A lysine near the end of a helix stands out in the target site on this bacterial DUF3303 domain-containing protein: three residues of the starting nanobody lean against it, and two of them hydrogen-bond to its backbone. Beyond it, the site runs through a glycine- and proline-containing loop into a strand. All structures and outcomes here are computed, and none has been checked by experiment.

Target: MKVMVVWKTVPGKYKTALEQFLKTGGPLPAGAKTLGRWHVPGSILGWHLIEAKDLTAVAQHAAEWADVLEMEIYPVIEDAEAGAAAKKVYGK

Starting nanobody: EVQLLESGGGLVQPGGSLRLSCAASGFTEEILWEYWVRQAPGKGPEWVSTINGWDGAIYYADSVKGRFTISRDNSKNTLYLQMNSLRAEDTAVYYCAKIARDEDGAQSEYRGQGTLVTVSS

The predicted pose of the binder on its target:
């Protein structure tokens, strides 16, 4: 399954969050893979697209960063998946 | 097939030195981060040191700064950790890791099996 994390730095934790990212690259636990990561210029907010077998890896990642990032976690699907779901309801 | 193989661990007295090696093979992707992580018995993993892949910047955890040196030999495709002035609290399994990116921007973390370092009298 795929998850979009919208992350932003906790107020007062910008330097700490950035340093942690520069040092570690924000690796995911086993069973999850980064499909993309995007930063606004300045890296105070960004988007992290994750592919994972289950949500426990995402929850662990969120816990590892909770001191320095606020995260909004959205399950997402892509065009083919959205089209397939719509076709089951409206298609013939 | 991508592989990371750590070596150089062992038993050493306090104040001693070891050099860990991480031989890499099978990488065709762009390497973004290379680093060492350690895990002591009964504890969570602790990041130790990093070389980033885009500008070669090097970082150390405060607990090892001044004692450990990370380096890379590109001709041997090998990452090193020189550990000097070892202390009992440095006892852990040491893992090398790499974060790599494919052509589509997807990232994968690769981690070796680890090598045990024991610092004991």
């Amino acid at each position: 399954m795929k998850v979009m994390v919208v992350w932003k730095t906790v107020p007062g934790k910008y330097k700490t969050a950035l340093e942690q990212f520069l040092k570690t690259g924000g690796p995911l636990p086993a069973g999850a893979k980064t499909l993309g990561r995007w930063h606004v210029p300045g890296s105070i907010l960004g988007w992290h697209l994750i592919e994972a077998k289950d949500l426990t890896a995402v929850a662990q990642h969120a816990a590892e960063w909770a001191d320095v990032l606020e995260m909004e976690i959205y399950p997402v699907i892509e065009d083919a998946e959205a089209g397939a779901a719509a076709k089951k309801v409206y298609g013939k | 097939e991508v592989q990371l193989l750590e070596s150089g661990g062992g038993l050493v007295q306090p104040g001693g030195s070891l050099r860990l090696s991480c031989a890499a093979s099978g990488f065709t992707e762009e390497i973004l981060w290379e680093y060492w992580v350690r895990q002591a018995p009964g504890k969570g993993p602790e990041w130790v040191s990093t070389i980033n892949g885009w500008d070669g910047a090097i970082y150390y955890a405060d607990s090892v700064k001044g004692r450990f040196t990370i380096s890379r030999d590109n001709s041997k495709n090998t990452l090193y950790l020189q550990m000097n002035s070892l202390r009992a609290e440095d006892t852990a399994v040491y893992y090398c890791a790499k974060i790599a990116r494919d052509e589509d921007g997807a990232q994968s973390e690769y981690r070796g099996q680890g090598t045990l370092v024991t610092v004991s009298s």

Numbering is sequential along each chain, with no antibody scheme. On the target, the helix supplies F21, L22, that lysine (K23) and T24, the loop includes G25 and P27, and the strand offers K33, T34 and L35. Every change is made in the binder, and each design is compared with the best so far, called the reference.

Design 1. Binder E109, in CDR3, rests against target P27. What does E109A do?

Result: The design is superior by the score and becomes the reference. A109 still meets P27. Binder Y35 now lies against target T24, D102 forms a salt bridge with target K33, A106 moves from target L35 to K33, and Y59 lets go of target K23. A small nonpolar side chain probably suits the proline ring better than a charged one.

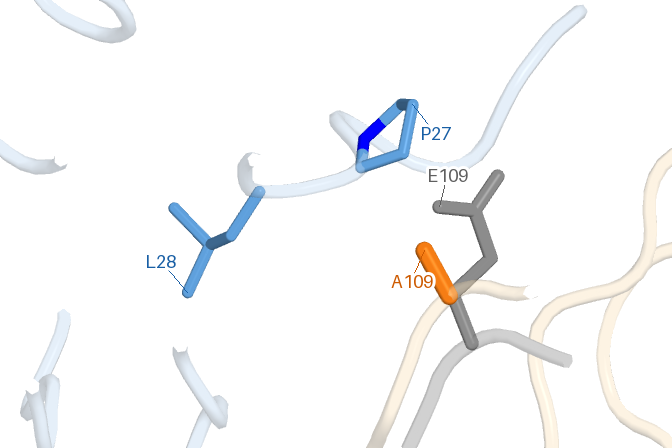
E109A beside target P27 and L28, with the old side chain in gray, the new one in orange and target residues in blue. These views use one predicted model apiece and draw its polar contacts as dashes; the discussion ignores those that don't recur across predictions.

Design 2. Binder Y35, in CDR1, lies against target T24. How does Y35L compare?

Result: This is a predicted loss, so Y35 stays. Leucine keeps the T24 contact and binder Y59 gains target L22 and K23, but CDR3 loses its salt bridge and the contact of A109 with target P27, while A106 returns from target K33 to L35. The aromatic ring may help set how the binder sits on the site.

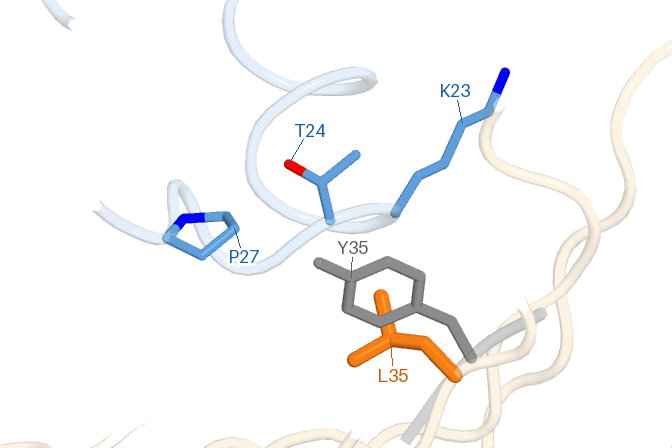
Y35L with target K23, T24 and P27.

Design 3. Binder Y35 touches target T24, and D102 in CDR3 pairs with target K33. What follows from Y35T with D102E?

Result: The pair is inferior by the score and is dropped. E102 preserves the salt bridge, whereas T35 leaves T24 and only grazes target K23. The shorter reach of threonine is a plausible cause, though neither change is tested alone.

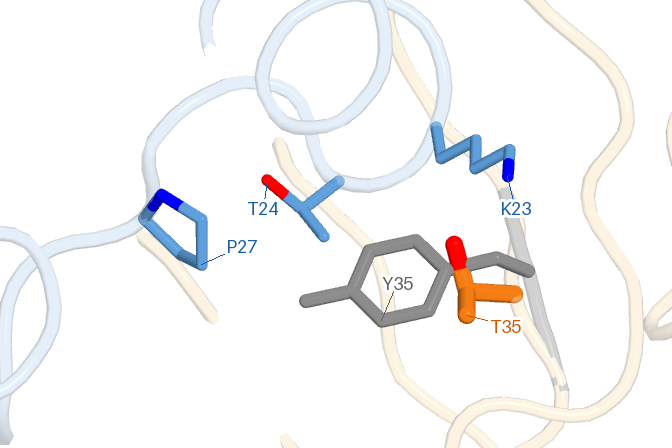
Y35T with target K23, T24 and P27.

Design 4. In CDR1, binder W33 covers target F21, T24 and G25 and hydrogen-bonds to the L22 backbone, while Y35 meets target T24. How do W33P and Y35M fare together?

Result: The predicted loss is large, and neither is kept. The binder can no longer be placed reliably on the target. Proline lacks both the broad ring and the hydrogen-bond donor of tryptophan, which may matter, but the methionine could contribute too.

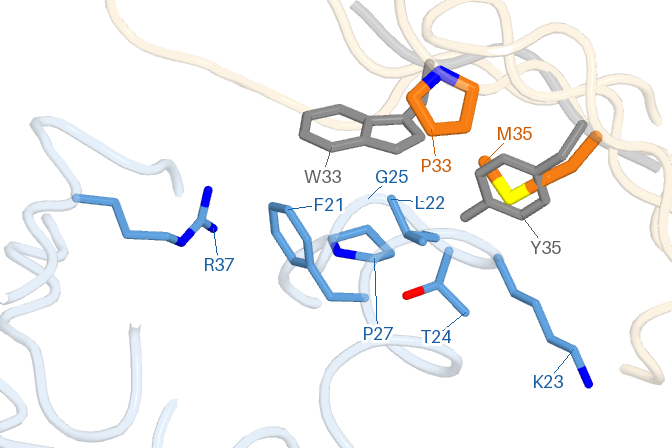
W33P and Y35M with target F21 through G25, P27 and R37.

Design 5. Binder T50, in CDR2, touches target K23 and hydrogen-bonds to its backbone. What is the effect of T50I?

Result: By the score this design is far inferior, so T50 remains. No dependable bound arrangement emerges. Isoleucine branches like threonine but is larger and has no hydroxyl, suggesting that the hydrogen bond, a close fit or both matter here.

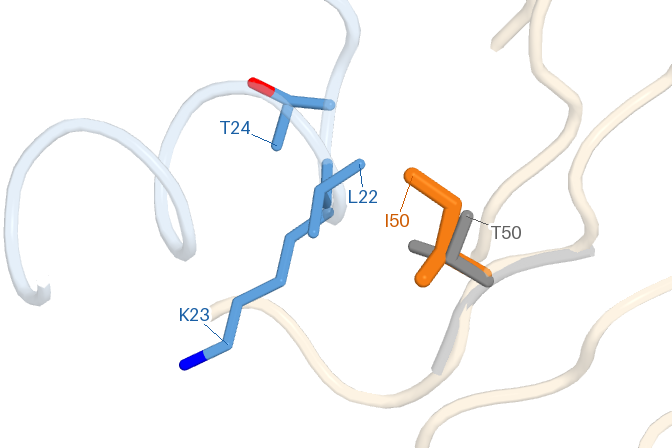
T50I laid onto the reference pose, with target L22, K23 and T24.

Design 6. Binder T50 bonds to the backbone of target K23, and A109 meets target P27. Where does T50G with A109V stand?

Result: It brings a large predicted loss and is set aside. The binder's position becomes uncertain. Glycine, like isoleucine, removes the hydroxyl at position 50, which fits a role for that group, although the valine's share cannot be separated.

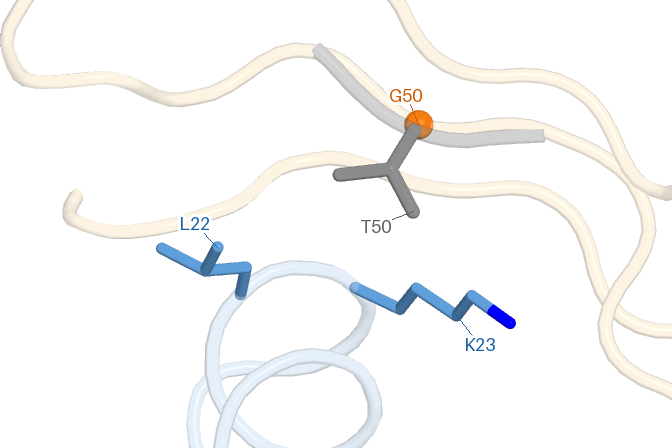
T50G laid onto the reference pose, with target L22 and K23.

Design 7. Binder D104, in CDR3, brushes target K33. What happens with D104G?

Result: The design is about level by the score, and the reference stands. G104 makes no lasting target contact, and the salt bridge from binder D102 to K33 disappears. Neither acidic side chain appears to add much through that lysine.

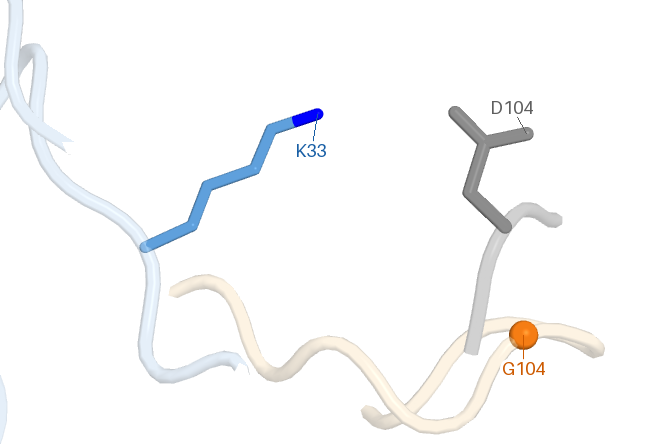
D104G with target K33.

Design 8. Binder W33 spans the end of the target helix, while Q107 in CDR3 lies against target T34, joined by a hydrogen bond between their backbones. What do W33H and Q107N yield?

Result: They are far inferior by the score and are not carried forward. There is no trustworthy model of the complex to inspect. Histidine may be too small to cover the same surface as tryptophan, but an effect of the shorter residue at 107 cannot be excluded.

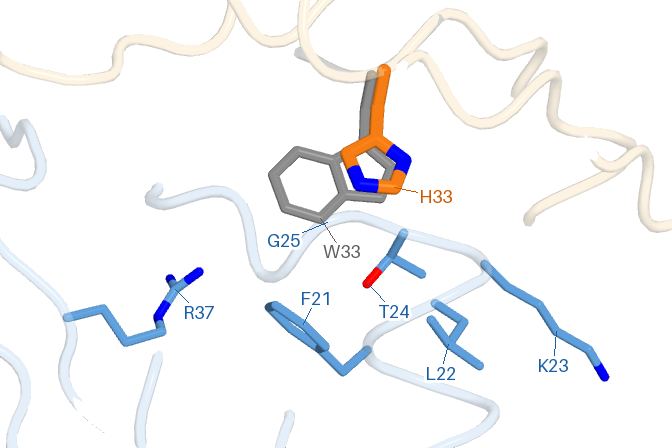
W33H with target F21 through G25 and R37.

Design 9. Binder W33 contacts target F21, L22, T24 and G25, and I99 in CDR3 sits against target G25 and P27. How does W33M with I99F compare?

Result: A large predicted loss leaves the reference unchanged. The binder finds no convincing placement. Methionine cannot reproduce the flat tryptophan ring, and phenylalanine may crowd the target loop; either could be responsible.

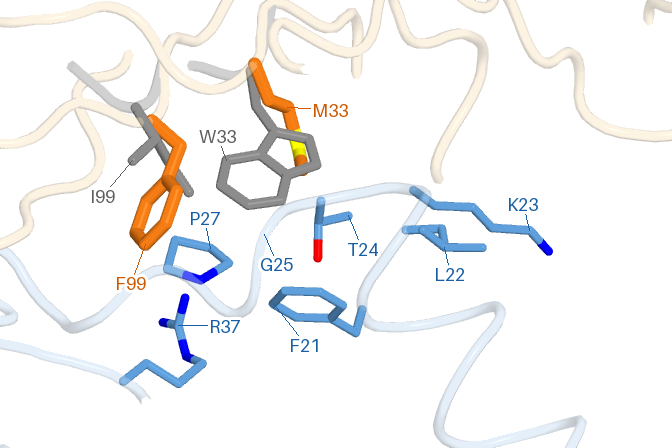
W33M and I99F laid onto the reference pose, with target F21 through G25, P27 and R37.

Design 10. Binder W33 lies across target F21, T24 and G25 and bonds to the L22 backbone. What does W33T do on its own?

Result: This single change is far inferior by the score, and W33 is retained. The modelled complex is again unreliable. With the position isolated, the likely explanation is that a short side chain can neither cover this patch nor reach the L22 backbone.

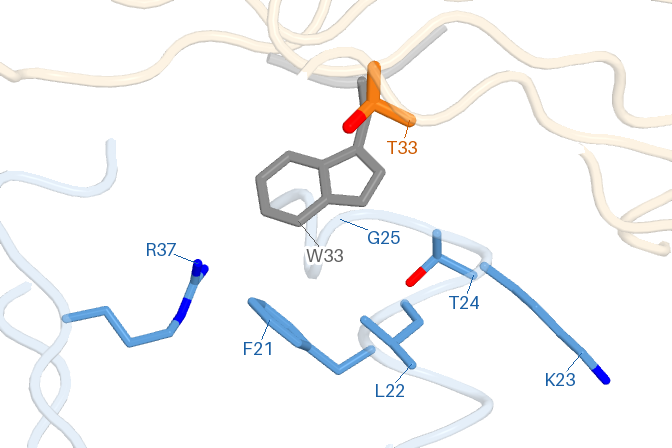
W33T with target F21 through G25 and R37.

Design 11. Binder W54, in CDR2, makes glancing contact with target L22. How does W54L fare?

Result: It gives a predicted gain, and L54 joins A109 in the reference. The leucine has no steady target contact, but binder Y59 settles against target L22 and K23, while D102 loses its salt bridge. Removing a bulky ring at the rim may let CDR2 sit better against the helix.

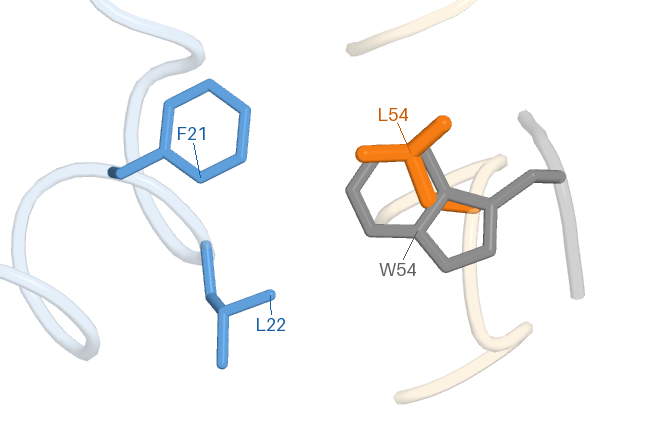
W54L with target F21 and L22.

Design 12. Binder Y59, in CDR2, rests on target L22 and K23. What comes of Y59W?

Result: The score is essentially unchanged, so Y59 stays. Tryptophan keeps both contacts and adds target E19, and the salt bridge from binder D102 returns. Either aromatic ring seems adequate, and additional contacts do not necessarily improve a design.

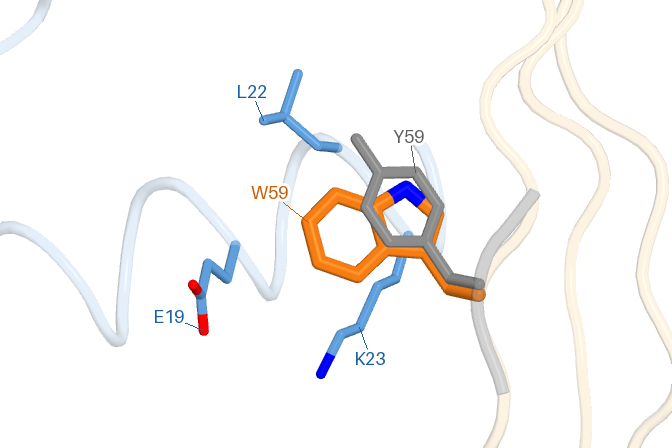
Y59W with target E19, L22 and K23.

Design 13. Binder S108, in CDR3, skims target K33. What is the effect of S108T?

Result: Neither a gain nor a loss is evident in the prediction, and the reference keeps S108. Threonine touches K33 just as lightly, so its extra methyl group probably has little to do.

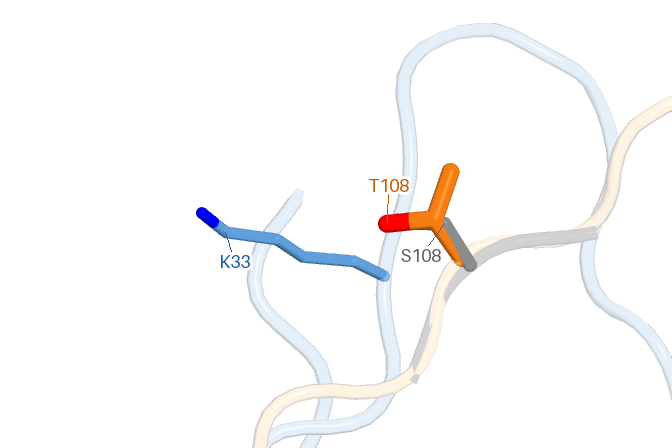
S108T with target K33.

Design 14. Binder G53 and D55, both in CDR2, have no steady contact with the target. How does G53R with D55N compare?

Result: The pair is superior by the score, and both changes enter the reference. R53 has no stable target partner, and N55 only brushes target L22, so direct contacts do not explain the gain. A shift in the charge or shape of CDR2 is possible, and neither change can be credited alone.

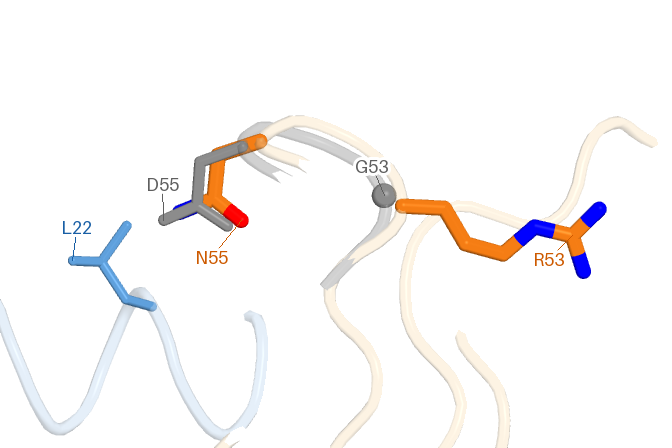
D55N and G53R with target L22.

Design 15. In CDR3 of the reference, A106 lightly touches target T34 and L35, and A109 meets target P27. What do A106S and A109W do together?

Result: They produce a predicted loss, and both alanines stay. S106 lies against target K33 and L35, W109 keeps P27, and binder Y35 adds a hydrogen bond to the backbone of target T24. These contacts do not account for the loss. Bulk at 109 or polarity at 106 may carry a cost.

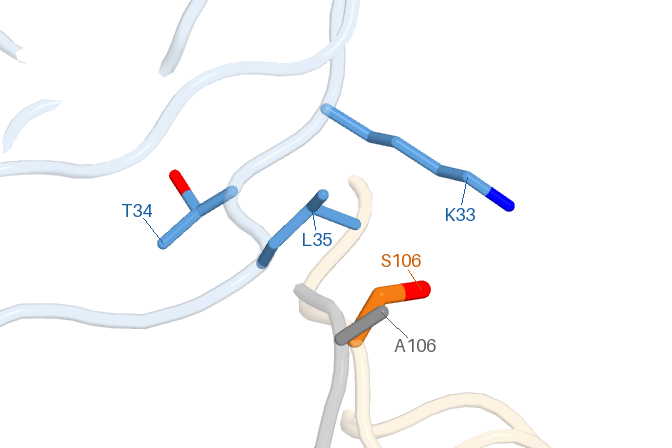
A106S with target K33, T34 and L35.

Design 16. Binder N52, in CDR2, hydrogen-bonds to the backbone of target L22, and I99 sits against target G25 and P27. Where does N52V with I99V stand?

Result: It is inferior by the score and is not adopted. V52 loses the hydrogen bond and scarcely reaches L22, while V99 keeps P27 but loses G25. Binder Y59 also slips off L22, and Q107 no longer presses against target T34. Both changes remove an interaction, so either or both may explain the loss.

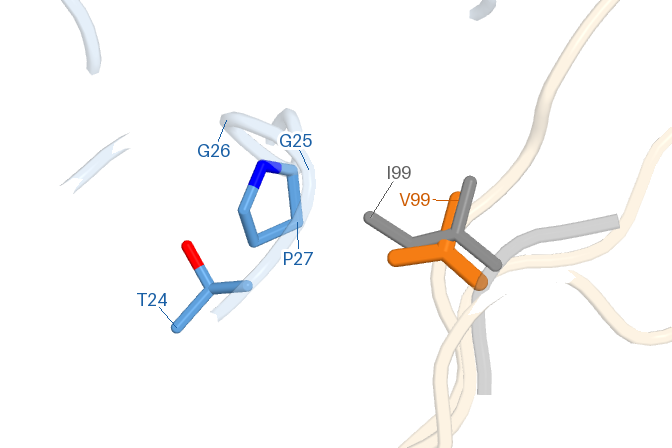
I99V with target T24, G25, G26 and P27.

The best overall is design 14, which carries G53R, W54L, D55N and E109A. It is far superior to the start by the score, and its interface is predicted with moderate confidence.

Final nanobody: EVQLLESGGGLVQPGGSLRLSCAASGFTEEILWEYWVRQAPGKGPEWVSTINRLNGAIYYADSVKGRFTISRDNSKNTLYLQMNSLRAEDTAVYYCAKIARDEDGAQSAYRGQGTLVTVSS

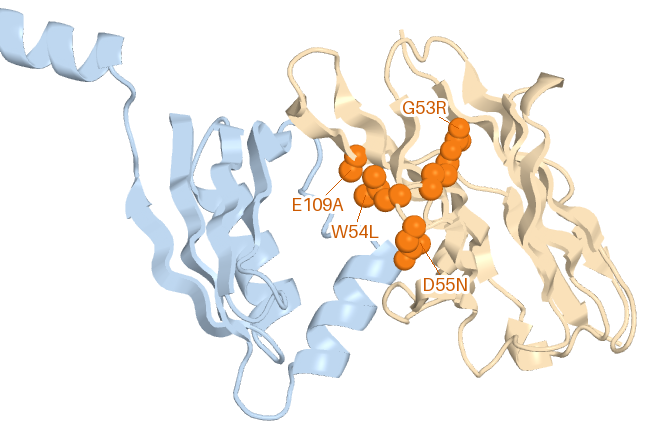
The whole final complex, with the target in pale blue, the binder in pale orange and the side chains that differ from the start as orange spheres.

For this target, the predictions favor a binder that covers the end of the helix with aromatic rings and hydrogen-bonds to its backbone. Binder W33 does both, while the small polar side chains of T50 and N52 reach the backbone of target K23 and L22, respectively. Binder Y35 covers target T24, framework W47 meets target K23, and either tyrosine or tryptophan serves at 59. Farther along, the nonpolar I99 and small A109 lie against the target loop, and Q107 pairs with the backbone of target T34. The support for N52, I99 and Q107 comes only from contacts and paired changes, and W47 is never varied.

At the binder's rim, the predictions favor leucine over tryptophan at 54, and R53 together with N55, while a salt bridge to target K33 appears dispensable. They argue against glutamate at 109, against giving up the ring at 35, and most strongly against shrinking W33 or replacing the hydroxyl-bearing T50.